Substitutions in a minibinder against a sponge BACK domain-containing protein

The target is a BACK domain-containing protein from the sponge Amphimedon queenslandica, and the sequence used may be a single domain of it. The site is formed mostly by strands, with hydrophobic patches among charged residues and loops. Nothing here was tested in an assay: the structures and all effects on binding are a model's predictions.

Target sequence: MDVDREGRVTWSLKDSDVWTTQHTAAVVGKVLYCWGGDKPEDLDIKSHNSPIKRQCTSAVDAFNLLSGVWSSRPTSGTPPLGIIGVSCTTINNNIYYFGGYCGHDTCYHNSLNCLDTLTLQWNELQSTDNNFVTKRGYGGMIVMGSESEPQQLLVIGGMAPVSTTCITQYHHQFEYIKIPRRDDRVRTNEQNIYNLSSGQWTIPSVSGQCCPPISNFIIERINHNKGIMYGGASTDCGIATKGIYLFQLSHNNIVS

Starting binder, 64 residues in three helices: DNDEIEFSAMKIAFRAFILALRLGESHKDARKEAKNVFKATLRRFGGKPDDEVYREFLDLLDFI

Co-folded model of the target and the binder:
Amino acid sequence: MDVDREGRVTWSLKDSDVWTTQHTAAVVGKVLYCWGGDKPEDLDIKSHNSPIKRQCTSAVDAFNLLSGVWSSRPTSGTPPLGIIGVSCTTINNNIYYFGGYCGHDTCYHNSLNCLDTLTLQWNELQSTDNNFVTKRGYGGMIVMGSESEPQQLLVIGGMAPVSTTCITQYHHQFEYIKIPRRDDRVRTNEQNIYNLSSGQWTIPSVSGQCCPPISNFIIERINHNKGIMYGGASTDCGIATKGIYLFQLSHNNIVS
Amino acid sequence: DNDEIEFSAMKIAFRAFILALRLGESHKDARKEAKNVFKATLRRFGGKPDDEVYREFLDLLDFI
Repeated sequence: MDVDREGRVTWSLKDSDVWTTQHTAAVVGKVLYCWGGDKPEDLDIKSHNSPIKRQCTSAVDAFNLLSGVWSSRPTSGTPPLGIIGVSCTTINNNIYYFGGYCGHDTCYHNSLNCLDTLTLQWNELQSTDNNFVTKRGYGGMIVMGSESEPQQLLVIGGMAPVSTTCITQYHHQFEYIKIPRRDDRVRTNEQNIYNLSSGQWTIPSVSGQCCPPISNFIIERINHNKGIMYGGASTDCGIATKGIYLFQLSHNNIVS
Repeated sequence: DNDEIEFSAMKIAFRAFILALRLGESHKDARKEAKNVFKATLRRFGGKPDDEVYREFLDLLDFI
């Protein structure tokens, strides 16, 4: 991370490197749940092909924000296959995880898994026909829709294998730009919406300008109709975006 | 790498901050919780404190 003279901090990311320790965590209630990213055994390449090995790496670390105490908690069910650069967000007592990188070659995923923090059980969410959802990691995910209506998950941006460049008409709306010095990876501005009630993926209607292809950024929903994006590595050399980007949310799209 | 760990801590703490505000906590209380999350995350992942990164984090909270 490089800091400029006037107090604005700029991130310096090496575009040729895949981050091997990108940690994923979320707060539910007064507990911080950490899963993935930081253990050498989490990078055992053959473990992504073995359900038993995945169960062995599924434990979560919980930090009680009130007591200041850490605990390691076993989990059950079907944890995510991607363990690095996994996008996550929360709804009530549930943490949702999308995609991610499994630690070898260009093995990225597009699965969506849920951890119920009351039971510590993982479930992989059902989806109809997700062939057009690019397998990717290091992107963002936020909750869309009102709290009183069926909720949706928006997945945006990230990094993917170059071999996934578009075979479907849906990819014509988005860019897939090769990362300098990495002939086997692209950054994208692809956006996908998962409807939690129907289990269907869709492509949002984007009005206005799409963000550029970007990975490794902060994105959060501020309120019912606004979001914020900060930082990240964009197309040419991993230069972090400077400053803060505000965007509008609607039921089916992002307006910048 | 420490830069990756610090950025991850910032991301996680900022999410906690926004969630606390959406659940009705005051800006003051949400900010306090976010600081706690940042420090806990940084320590858990083996990161070293950096005053300039911490200032950037606080500036991001104050933007809201």

The binder's first helix runs past target Trp19, Ile218, Glu220 and Val27. Its second faces target Lys30, Leu32, Phe63 and Leu65, and its third covers target Ile228, Tyr230, Ile244 and Leu246. All substitutions are in the binder, and each mutant is built on and compared with the running best, initially the starting design.

L23Q changes a first-helix leucine that has no steady contact with the target. The mutant ranks worse. Gln23 makes no lasting contact either, but the binder moves, and several first-helix contacts with target Phe217, Ile218 and Glu220 disappear. The leucine may support the binder's own fold, though the contacts do not establish this.

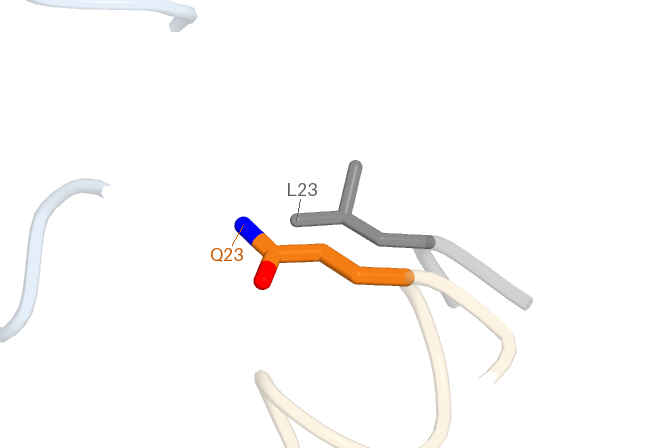
L23Q, with no target residue near enough to draw; in the close-ups the old side chain is gray, the new one orange and target residues blue. Each close-up shows one of several predicted models, with close polar atoms joined by dashes; the text counts only contacts that most of the models share.

E33L replaces a second-helix glutamate that forms a salt bridge with target Lys30 and rests against target Leu65. Predicted binding is much weaker. Leu33 still meets Leu65 but cannot pair with the lysine, and the binder settles differently. The charge pair probably helps hold it in place.

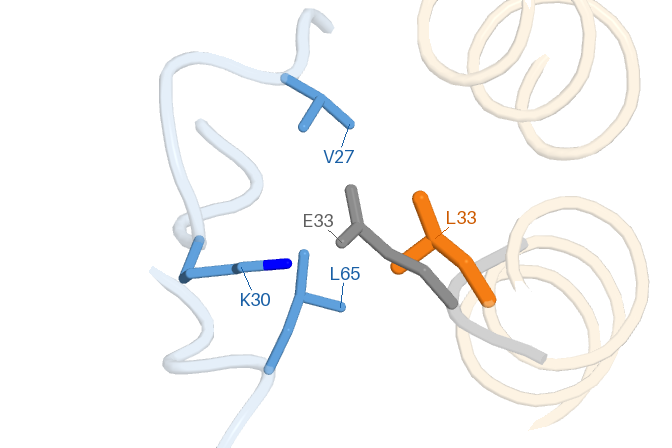
E33L with target Val27, Lys30 and Leu65.

K11M+F14L+R15Q alters the middle of the first helix. Binder Lys11 and Phe14 both lie against target Ile218, and Phe14 also reaches target Glu220 and Ile228. Binder Arg15 has a salt bridge to Glu220 and a hydrogen bond to the backbone of target Cys88. The result is a large predicted loss. Met11 keeps its contact, but Leu14 and Gln15 only graze the target, and the binder is displaced. Losing the ring and losing the charge are both plausible causes, which this mutant cannot separate.

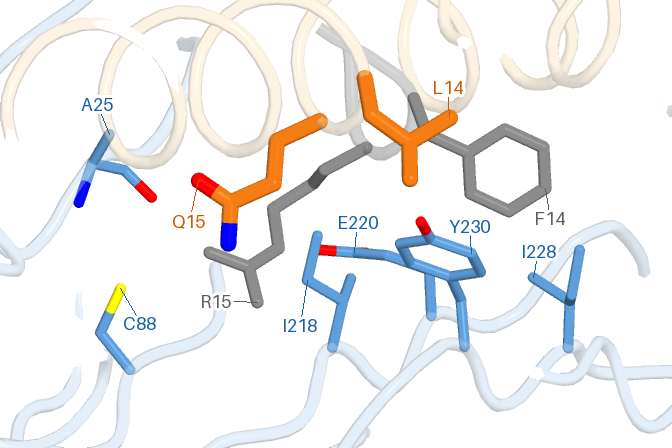
R15Q and F14L with target Ala25, Cys88, Ile218, Glu220, Ile228 and Tyr230.

F7S removes a first-helix ring that sits among target Trp19, Asn216, Phe217 and Ile218. This is predicted to destabilize the complex greatly. Ser7 finds no steady partner, and contacts loosen farther along the helix as the binder moves. A small polar side chain apparently cannot fill this largely hydrophobic patch.

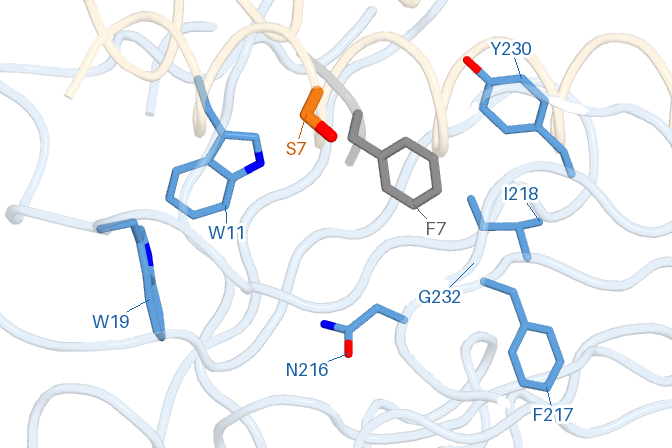
F7S with target Trp11, Trp19, Asn216, Phe217, Ile218 and Tyr230.

L60M changes the third-helix leucine that rests on target Tyr230 and Ile244. The mutant ranks far worse. The model cannot place it with confidence, so there are no new contacts to interpret. The site may prefer leucine's shape to a longer, more flexible chain.

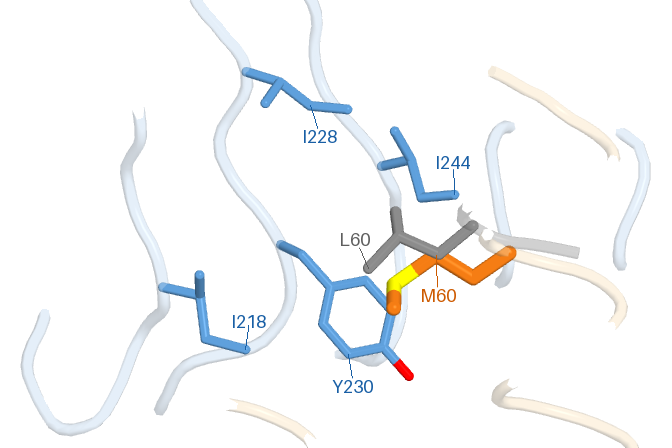
L60M with target Ile218, Ile228, Tyr230 and Ile244.

F14L+I18T+D50N changes binder Phe14, which touches target Ile218, Glu220 and Ile228, binder Ile18, which lies against Glu220, and a loop aspartate with no steady contact. Predicted binding is far weaker, and again no reliable placement emerges. Both mutants containing F14L fare badly, which casts suspicion on it, but it is never tested alone.

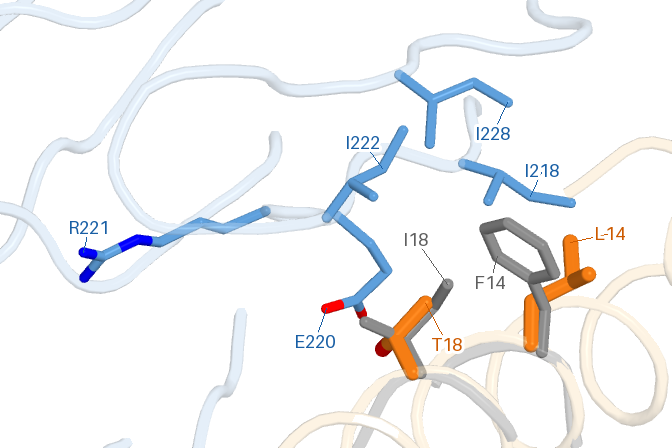
F14L and I18T, overlaid on the earlier design's pose, with target Ile218, Glu220, Arg221, Ile222 and Ile228.

R15K swaps one positive side chain for another where the binder engages target Glu220 and the Cys88 backbone. It is predicted to stabilize the complex and becomes the running best. Lys15 keeps the salt bridge and now hydrogen bonds to the backbones of target Met141 and Ile219. Its compact ammonium group probably suits these carbonyls better than arginine's broad guanidinium.

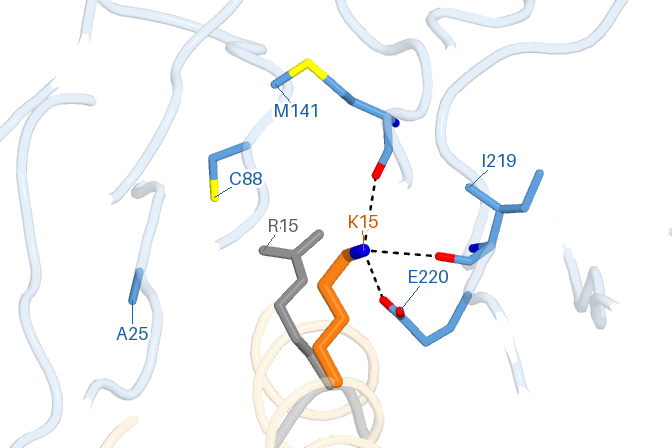
R15K with target Ala25, Cys88, Met141, Ile219 and Glu220.

E33R reverses the charge of the glutamate beside target Lys30 and Leu65. A large predicted loss follows. Arg33 only brushes Leu65, the binder is repositioned, and its Lys15 loses the bond to target Ile219. Repulsion may contribute, but neutral leucine also does badly here, so the missing salt bridge is the likelier shared cause.

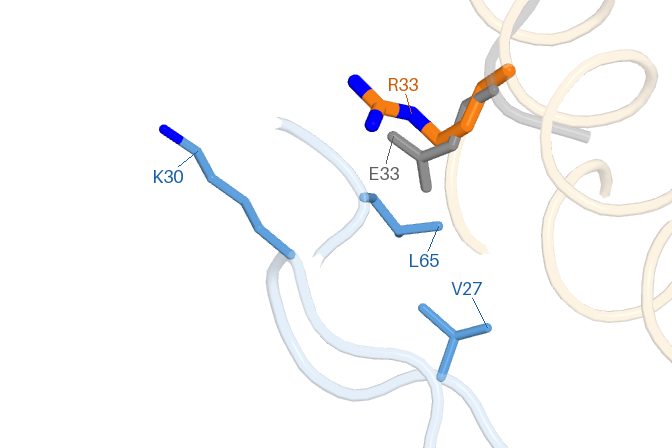
E33R with target Val27, Lys30 and Leu65.

D1H+M10Y+N36I changes the terminal aspartate, which skims target Thr20, a first-helix methionine against target Ile218 and Tyr230, and a second-helix asparagine bonded to the backbone of target Leu65. Predicted binding is weaker. His1 has no steady partner, Tyr10 trades Ile218 for target Trp11, and Ile36 meets target Phe63 but gives up the hydrogen bond. The new packing seems not to repay what is lost, though no single substitution can be blamed.

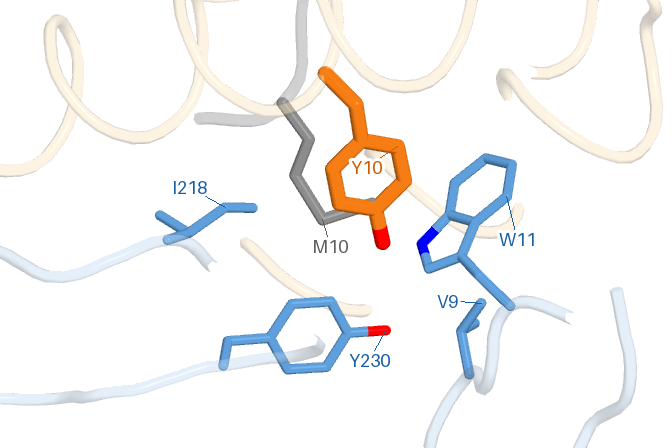
M10Y with target Val9, Trp11, Ile218 and Tyr230.

L60V shortens the leucine over target Tyr230 and Ile244. The mutant ranks far worse. Val60 reaches both residues, but the binder sits differently and its first helix loses contacts with target Ile218, Ile219 and Glu220. Taken with L60M, this suggests that leucine's exact shape sets how the binder is seated. Valine is also less favorable in a helix.

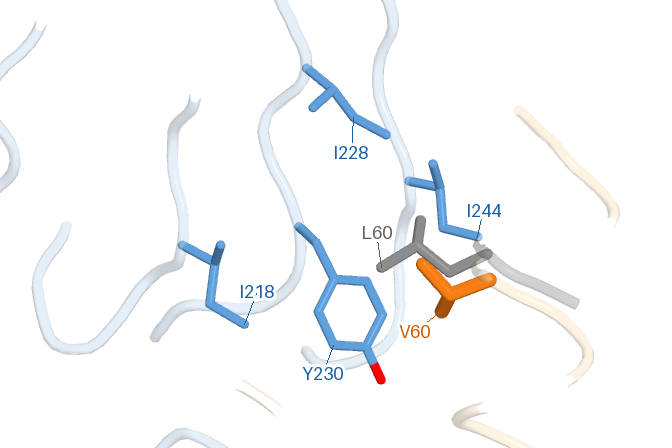
L60V with target Ile218, Ile228, Tyr230 and Ile244.

N36L+A40M+F45L reworks the second helix, where Asn36 bonds to the target Leu65 backbone, Ala40 touches target Phe63, and Phe45 lies against target His23 and Cys34. The combination is predicted to destabilize the complex. Leu36 meets target Phe63 and Leu65, and Met40 extends to target Trp70, but Leu45 retains only His23. The hydrogen bond from position 36 goes, as does the one from binder Lys15 to target Ile219. Added hydrophobic contact apparently does not offset these losses.

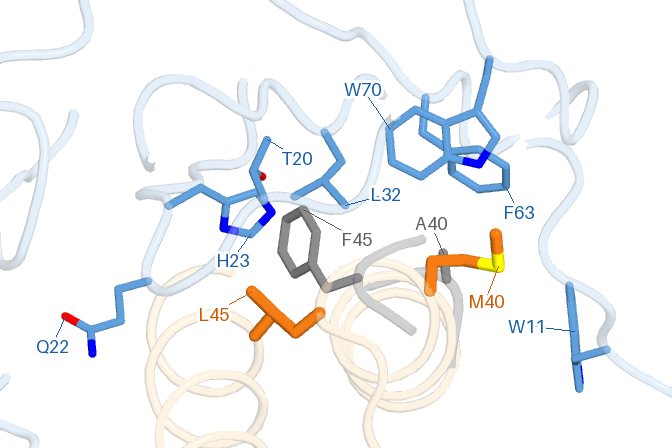
F45L and A40M with target Trp11, His23, Leu32, Phe63 and Trp70.

S8E+L19R+F63Y changes two first-helix residues and one in the third helix. Ser8 has no steady contact, Leu19 lightly touches target Val27 and Thr90, and binder Phe63 covers target Ile228, Ile244 and Leu246. This brings a predicted gain, and all three substitutions join R15K in the running best. Glu8 just grazes target His23, and Tyr63 keeps the old ring's partners. Arg19 lies along target Val27 and Val28 and hydrogen bonds to the backbones of Val27 and target Asn92. That makes it the likeliest contributor, although it is not isolated.

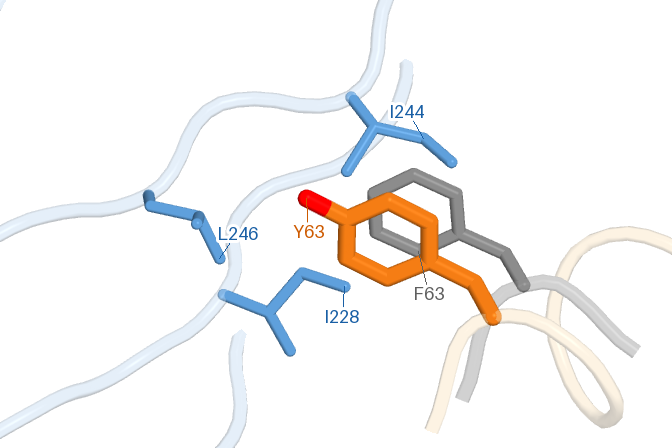
F63Y with target Ile228, Ile244 and Leu246.

F45L, now alone, replaces the second-helix ring against target His23. Predicted binding is weaker. Leu45 still touches the histidine, but the binder moves and its Val37 leaves target Val27. The larger, flat ring may seat this helix better, and its removal could account for some of the loss with N36L+A40M+F45L.

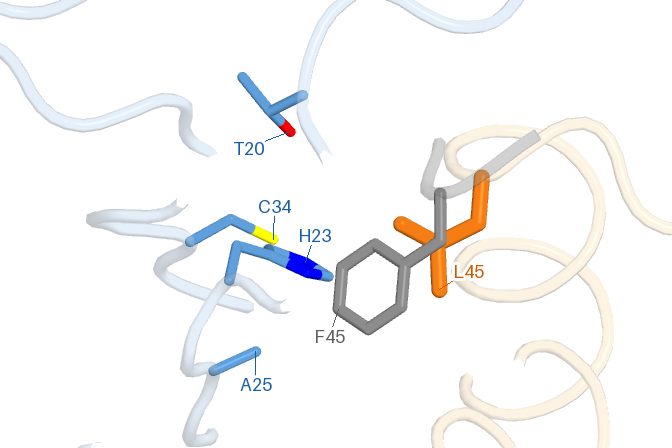
F45L with target Thr20, His23, Ala25 and Cys34.

L42V+G46V+L60M changes a second-helix leucine with no steady contact, a loop glycine that skims target Trp19, and the leucine on target Tyr230 and Ile244. The predicted loss is large. Neither valine engages the target. Met60 keeps both partners, but the binder is reoriented and its Phe7 leaves target Phe217, Ile218 and Gly231. L60M already fares badly alone, and valine may also strain a turn that suits glycine.

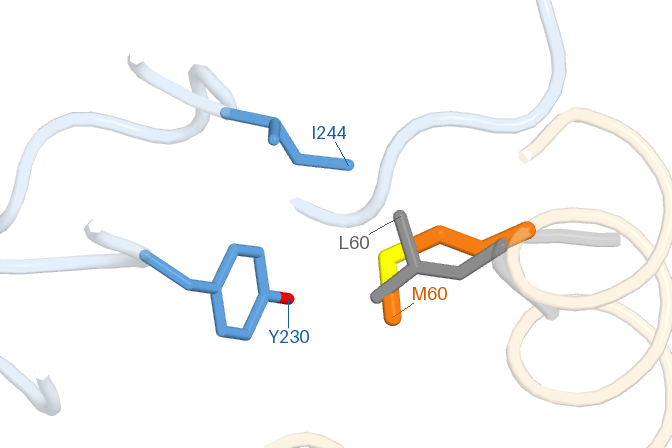
L60M, with the old binder overlaid on the new pose, beside target Tyr230 and Ile244.

N36R lengthens the residue that bonds to the target Leu65 backbone. The mutant ranks about the same and is not carried forward. Arg36 preserves the bond and also leans on Leu65. The isoleucine and leucine tried here cannot donate such a bond, so a donor may matter more than size, though both came with other substitutions.

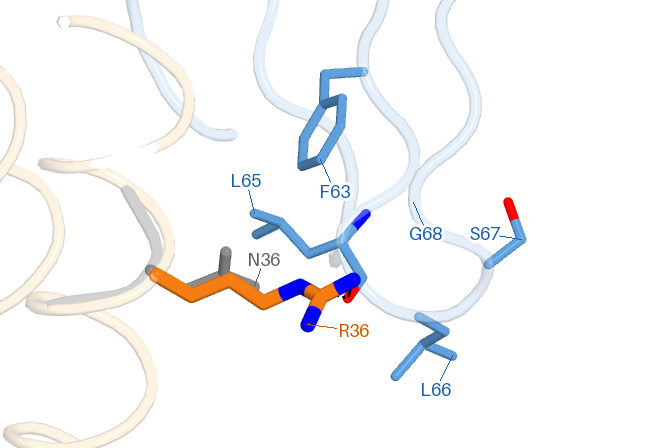
N36R with target Phe63, Leu65, Leu66, Ser67 and Gly68.

E25D shortens a loop glutamate that forms a salt bridge with target Lys30. Predicted binding is essentially unchanged, and the running best stands. Asp25 scarcely reaches the lysine, so this bridge seems less important than the one from binder Glu33.

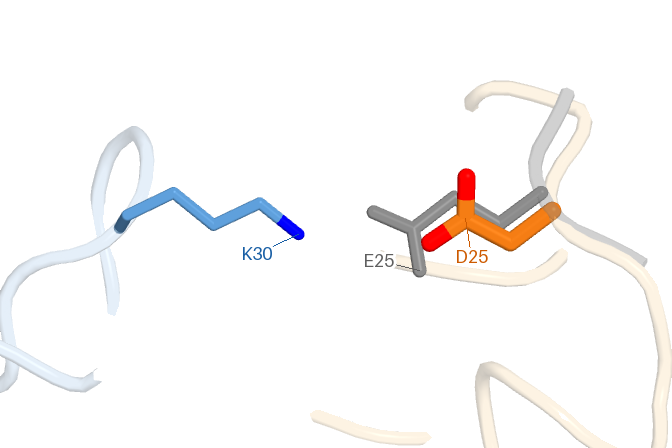
E25D with target Lys30.

D3A removes a charge near the start of the first helix that has no steady target partner. There is no clear predicted gain or loss, and it is not kept. Ala3 only brushes target Trp11, as fits a peripheral position.

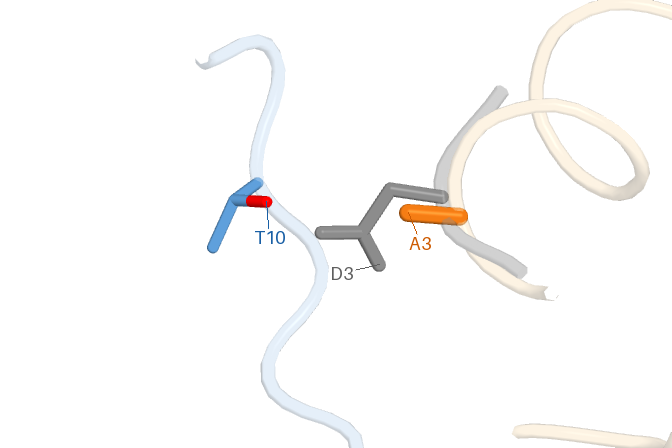
D3A with target Thr10.

Y54F+Y63K+I64V changes the third helix and the tail. Tyr54 has no steady contact, Tyr63 covers target Ile228, Ile244 and Leu246, and Ile64 grazes target Ile222 and Ile228. The mutant ranks worse. Lys63 retains only Ile244, while Phe54 and Val64 make no lasting contact. The binder moves, and its Glu56 loses a salt bridge to target Lys242. Putting a charge in place of a ring on a hydrophobic patch is the probable cause, but it is not tested separately.

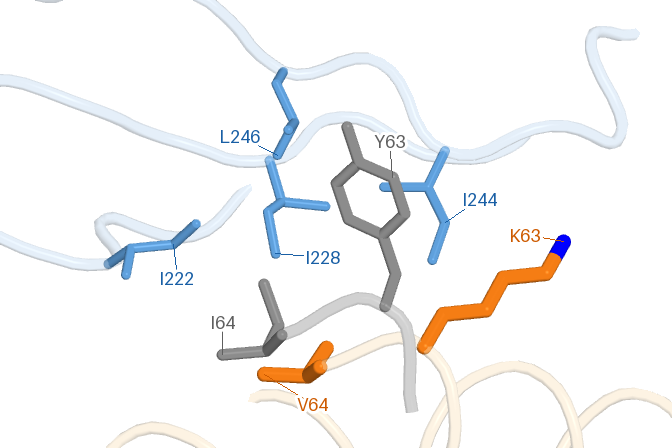
Y63K and I64V with target Ile222, Ile228, Ile244 and Leu246.

The best design overall carries S8E+R15K+L19R+F63Y. It ranks better than the start, and its interface is predicted with confidence.

Final sequence: DNDEIEFEAMKIAFKAFIRALRLGESHKDARKEAKNVFKATLRRFGGKPDDEVYREFLDLLDYI

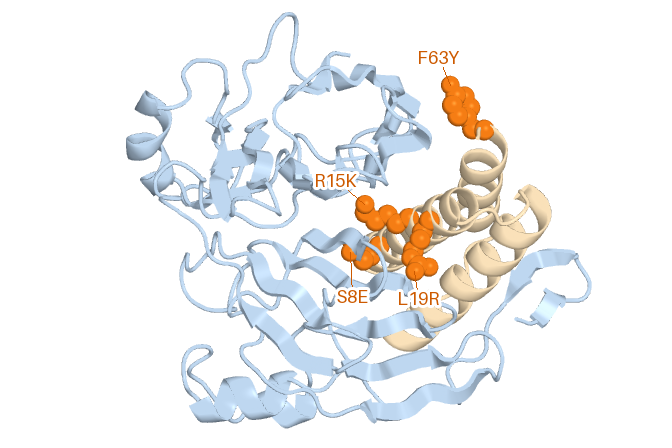
The final complex, with the target pale blue, the binder pale orange and the side chains that differ from the start as orange spheres.

The predictions favor a binder that covers this target's hydrophobic patches with closely fitting side chains. They support phenylalanine at binder position 7 against target Phe217 and Ile218, leucine at 60 on target Tyr230 and Ile244, and phenylalanine at 45 against target His23. Aromatic rings at 14 and 63, both near target Ile228, also look preferable, though that evidence comes from combined substitutions.

Among polar residues, the predictions favor lysine at binder position 15 for target Glu220 and the nearby backbone, and glutamate at 33 for target Lys30. Less certainly, they favor arginine at 19 and a hydrogen bond donor at 36, both reaching target backbone. Positions 3 and 25 tolerate the changes tried. The predictions argue against shrinking the rings, reshaping Leu60, trading polar anchors for hydrophobic bulk, or assuming that a residue off the interface, such as binder Leu23, is free to change.